# A nanobody against a transcriptional repressor, mutation by mutation

Our starting design was a nanobody that rested all three CDR loops on a transcriptional repressor from unclassified Candidatus Epulonipiscium. The structures were modeled, so please take every effect on binding as a prediction rather than a measurement.

The target, possibly one domain of the protein: MAYNTKNRQQLLEIIKSQKDRYIAIDEIHAALEKQNIKMSLSTIYRYIDYLQEENLVSQYIDVNDKKSYFRYIGDNPDCKQHLHLKCTQCGITIHLPPDTLNQDNIQDFKIEYNSSIINGICKNCQ

The starting nanobody, numbered sequentially rather than by an antibody scheme: QVQLVETGGGLVQPGGSLRLSCTASGFDLIEYLMTWYRQAPGKQRELVAVISTGGGRTNYTDSVRGRFTISRDNTKNMVYLQMNSLKPEDTAVYYCNVHLDSSWGQGTQVTVSS

In CDR1, I30 lay against the target's helical L41, S42 and Y45, and E31 formed a salt bridge with target K67. Binder Y32, L33, V98 and L100 together covered the target's strand residues I61, K66 and K67. In CDR2, T53 leaned on target Y45, while S52 and the G56 backbone hydrogen-bonded to target D49. Binder R57 stretched along target D49, Q52 and E53, pairing its charge with E53.

## 1. Positions 52, 53 and 57

We began with S to L at position 52, T to A at position 53 and R to Y at position 57, which appeared to impair predicted binding relative to the parent, meaning the best design so far. The variant could not be placed reliably. Leucine cannot supply serine's hydrogen bond to target D49, nor tyrosine the salt bridge to E53, so lost polar pairing may have contributed.

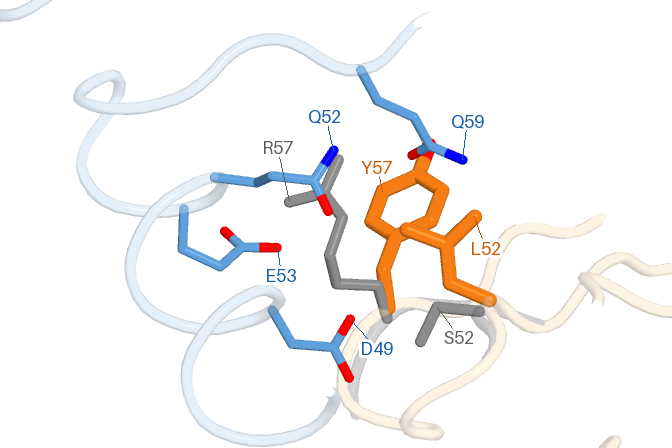
R to Y at position 57 and S to L at position 52 on the parent's pose, with old side chains gray, new ones orange and target D49, Q52 and E53 blue. Dashes in these pictures mark polar contacts in a single prediction; some don't hold up in repeat predictions, and the text doesn't count them.

## 2. Positions 31, 54 and 57

E to V at position 31, G to H at position 54 and R to Q at position 57: a poorer binder than the parent, by prediction. No dependable pose emerged. The charges that had paired with target K67 and E53 were both gone, a plausible cost, though the added histidine could also have mattered.

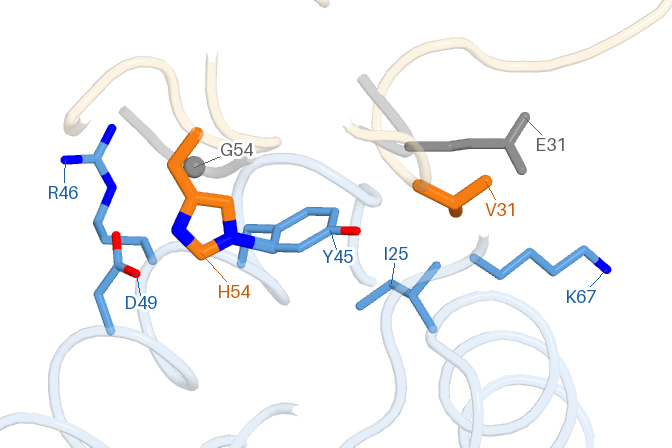
E to V at position 31 and G to H at position 54, with target Y45, R46, D49 and K67.

## 3. Positions 54, 57 and 100

The thing to know about G to D at position 54, R to G at position 57 and L to T at position 100 is that together they weakened the modeled interaction. The pose was uncertain. Perhaps removing a positive charge and adding a negative one near target D49 was unfavorable, or threonine covered target I61 and K66 less well.

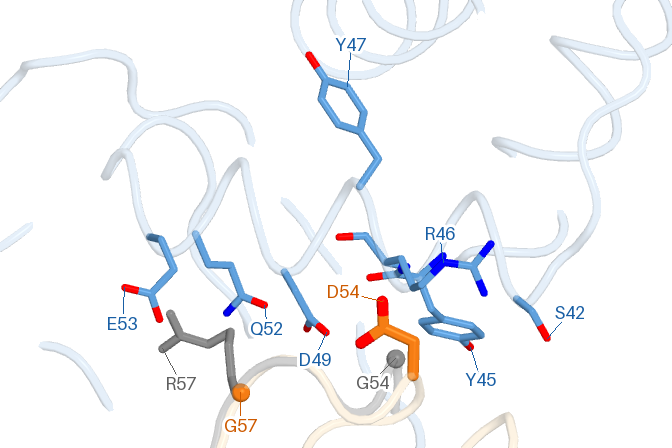
R to G at position 57 and G to D at position 54, overlaid on the parent's pose near target R46, D49 and E53.

## 4. Position 31

Next came E to Y at position 31, and its predicted consequence for complex formation was a large gain. Glutamate had engaged target K67. Tyrosine gave up that salt bridge but still lay against the lysine, reached target I25, D26 and L41, and hydrogen-bonded to D26. A broad ring with a polar tip seems well suited to this mix of greasy and charged residues. This variant became the parent.

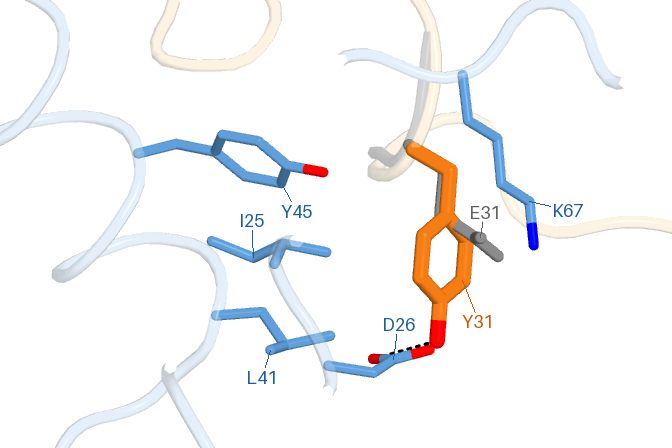
E to Y at position 31, among target I25, D26, L41 and K67.

## 5. Positions 31, 52 and 54

Modeled here were Y to H at position 31, S to K at position 52 and G to W at position 54, and they appeared to impair binding severely. With no trustworthy pose, we can only suspect that histidine fell short of target D26, or that lysine and tryptophan crowded the helix around target D49.

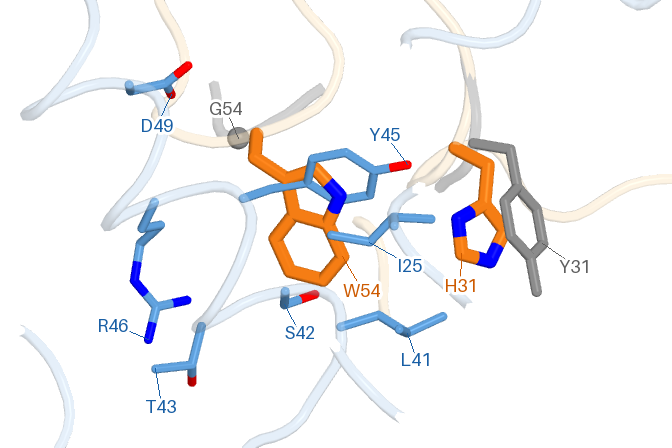
Y to H at position 31 and G to W at position 54, overlaid on the parent's pose near target I25, L41, Y45 and R46.

## 6. Position 53

T to S at position 53: expected to be a far poorer binder than the parent. Threonine had rested on target Y45, and with serine the complex had no clear arrangement. Notice that serine keeps the hydroxyl and lacks only a methyl group. That methyl probably supported the packing or the shape of the loop.

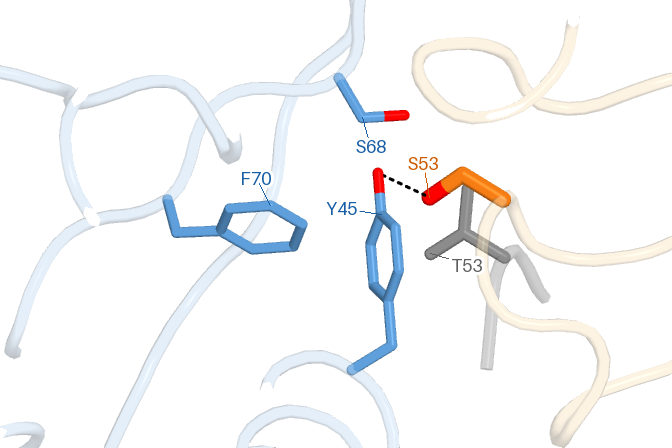
T to S at position 53, beside target Y45, S68 and F70.

## 7. Positions 32, 55 and 101

The point about Y to N at position 32, G to Q at position 55 and D to S at position 101 is that they greatly weakened the predicted interaction. In the parent, Y32 lay on target K66 and K67, the G55 backbone hydrogen-bonded to target D49, and D101 grazed target K66. The variant's placement was unresolved, but losing the ring or the flexible glycine could explain the drop.

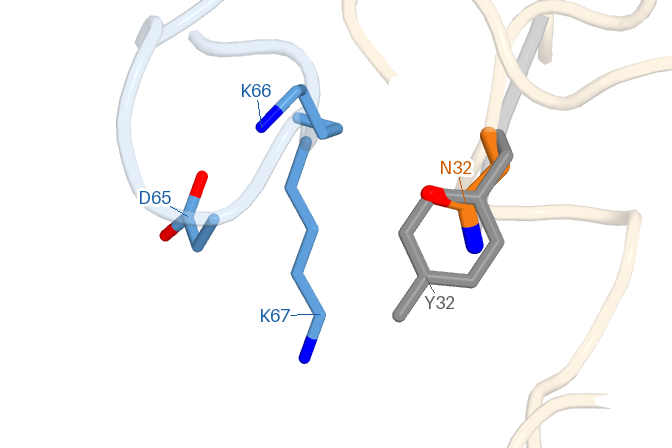
Y to N at position 32, overlaid on the parent's pose near target D65, K66 and K67.

## 8. Position 32

For Y to F at position 32, the computed consequence for complex formation was a large loss. Phenylalanine kept the ring that had met target K66 and K67, yet no reliable pose remained. That points to the hydroxyl, although the parent's contacts did not reveal its role.

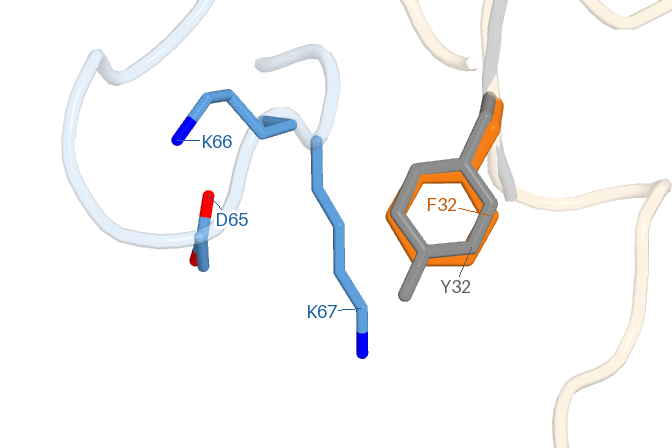
Y to F at position 32, set on the parent's pose beside target D65, K66 and K67.

## 9. Position 57

The next mutation modeled was R to P at position 57, and it appeared to damage binding badly, leaving the pose in doubt. Proline has neither the reach to lie along target D49, Q52 and E53 nor the charge for a salt bridge. Its rigid backbone may also have distorted CDR2.

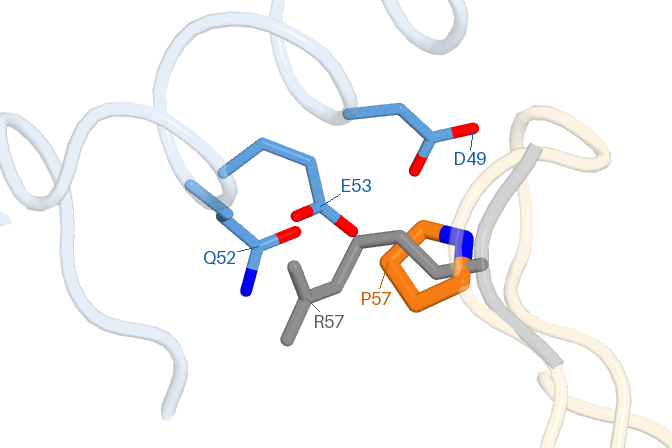
R to P at position 57, overlaid on the parent's pose near target D49, Q52 and E53.

## 10. Positions 31, 33 and 57

Y to R at position 31, L to F at position 33 and R to Q at position 57: predicted to bind far less well than the parent. The variant found no convincing placement. It had changed the partners of target D26, I61 and E53 all at once, so we cannot apportion the blame.

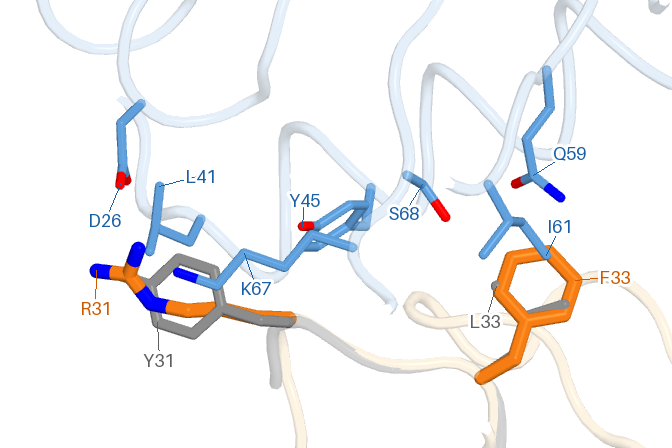
Y to R at position 31 and L to F at position 33, set on the parent's pose near target D26, L41, I61 and K67.

## 11. Positions 30, 98 and 99

What matters about I to V at position 30, V to I at position 98 and H to Y at position 99 is that they strengthened the predicted interaction. Binder positions 30 and 98 kept their partners. Histidine had only brushed target I61 and K66, whereas tyrosine settled against I61. Elsewhere, binder L100 reached target V63, and framework N74 gained a hydrogen bond to target S42. The overall fit may have improved, though no single mutation can take the credit. All three were carried forward in the new parent.

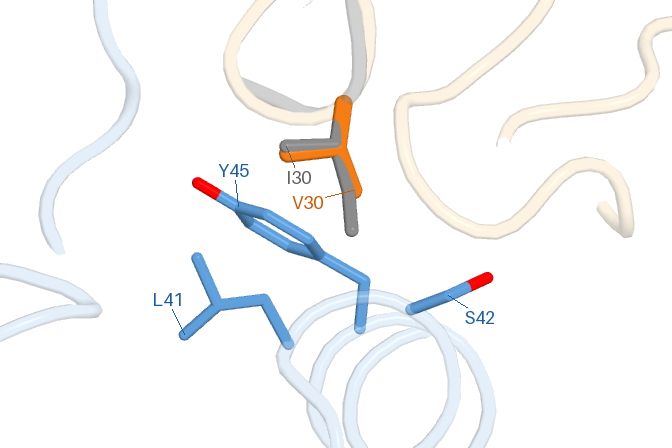
I to V at position 30, with the earlier binder laid onto the variant's pose beside target L41, S42 and Y45.

## 12. Positions 30, 53 and 100

Then came V to R at position 30, T to P at position 53 and L to F at position 100, with a large predicted loss in complex formation. The geometry was uncertain. Binder V30 and T53 had both met target Y45, while L100 had covered target I61, V63 and K66. Added charge, rigidity or bulk could each have spoiled that fit.

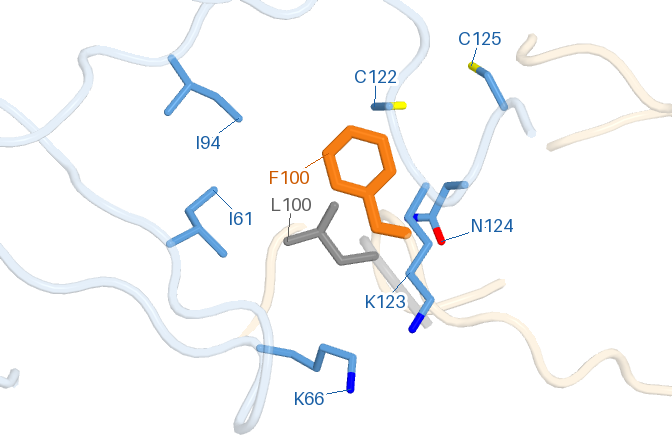
L to F at position 100, overlaid on the parent's pose with target residues including I61 and K66.

## 13. Positions 31, 50 and 99

This model carried Y to M at position 31, V to Y at position 50 and Y to P at position 99, and predicted binding fell sharply. No pose was dependable. Methionine lacks the hydroxyl that had bonded to target D26, and proline the aromatic ring that had met target I61. Binder V50 had no consistent target contact, so its part was unclear.

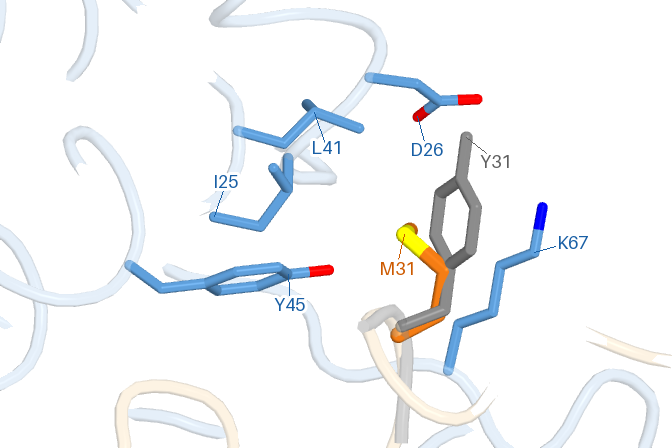
Y to M at position 31, among target I25, D26, L41 and K67.

## 14. Position 33

L to Q at position 33: likely on par with the parent in predicted binding. Glutamine lay against target I61 as leucine had, suggesting that this contact tolerates a polar side chain of similar size. The parent kept its leucine.

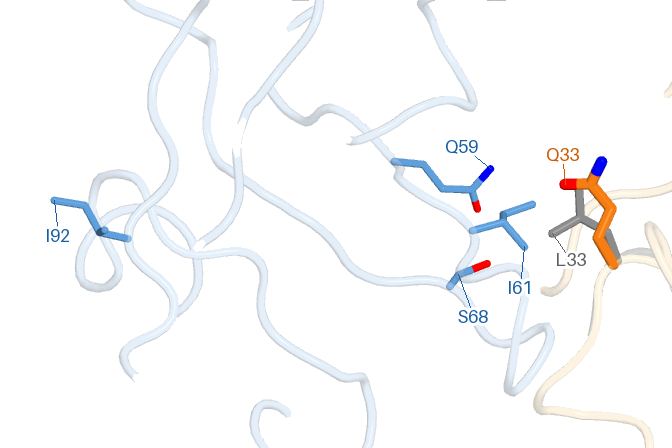
L to Q at position 33, beside target Q59, I61 and S68.

## 15. Position 54

The thing to know about G to A at position 54 is that it greatly weakened the modeled interaction. Glycine had skimmed target Y45, R46 and D49, and alanine made fuller contact with Y45 and R46. But binder G55 lost its backbone hydrogen bond to target D49, and binder R57 lost its packing against target Q52 and E53. One methyl group apparently shifted the loop, costing the neighbors more than it gained locally.

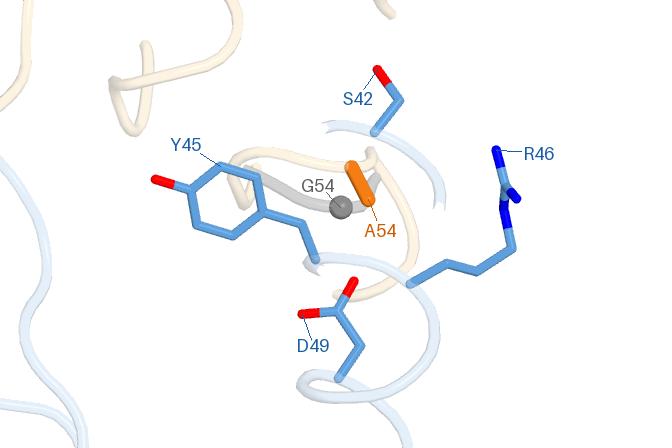
G to A at position 54, beside target S42, Y45, R46 and D49.

## 16. Positions 32, 53 and 101

For Y to F at position 32, T to E at position 53 and D to T at position 101, the predicted consequence was a large loss in complex formation, without a settled pose. The phenylalanine had already been costly alone in an earlier parent, and a charged glutamate may have been a poor substitute for threonine against target Y45.

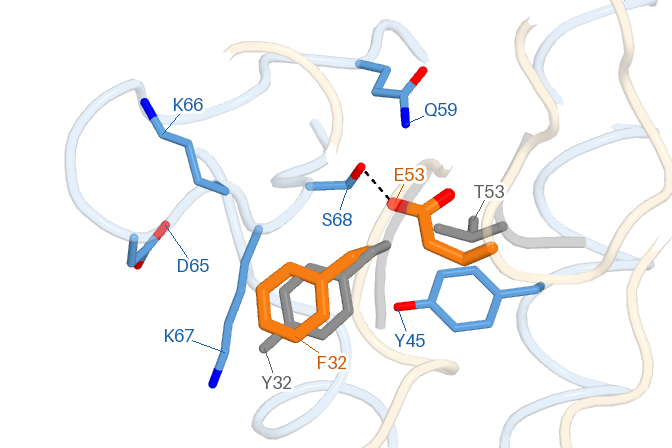
Y to F at position 32 and T to E at position 53, with target Y45, K66 and K67.

## What this target wants

The best design was variant 11, predicted to bind far better than the start, with a confidently modeled interface. It combined E to Y at position 31 with I to V at position 30, V to I at position 98 and H to Y at position 99.

Its sequence: QVQLVETGGGLVQPGGSLRLSCTASGFDLVYYLMTWYRQAPGKQRELVAVISTGGGRTNYTDSVRGRFTISRDNTKNMVYLQMNSLKPEDTAVYYCNIYLDSSWGQGTQVTVSS

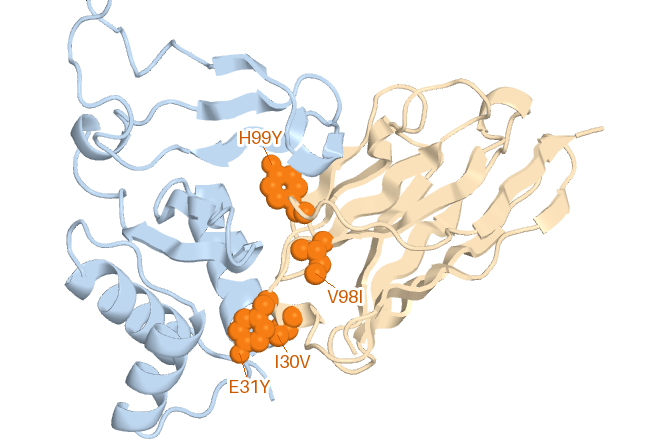
The whole final complex, with the target pale blue, the binder pale orange and side chains that differ from the start as orange spheres.

So what did the predictions favor? In CDR1, they favored tyrosine at position 31, spanning target I25, L41 and K67 and bonding to D26, and tyrosine at position 32 against target K66 and K67. Branched hydrophobic residues served at binder position 30, on the target helix, and at 98 and 100, on the strand residues, alongside tyrosine at 99. Binder position 33 accepted leucine or glutamine.

In CDR2, they favored the original residues: T53 against target Y45, a compact S52, G54, G55 and G56 arrangement around target D49, and R57 paired with target E53, although among these only positions 53, 54 and 57 were changed alone. The predictions argued against proline at binder position 57, and against three changes you might have thought harmless: dropping the hydroxyl at 32, removing a methyl at 53 and adding one at 54.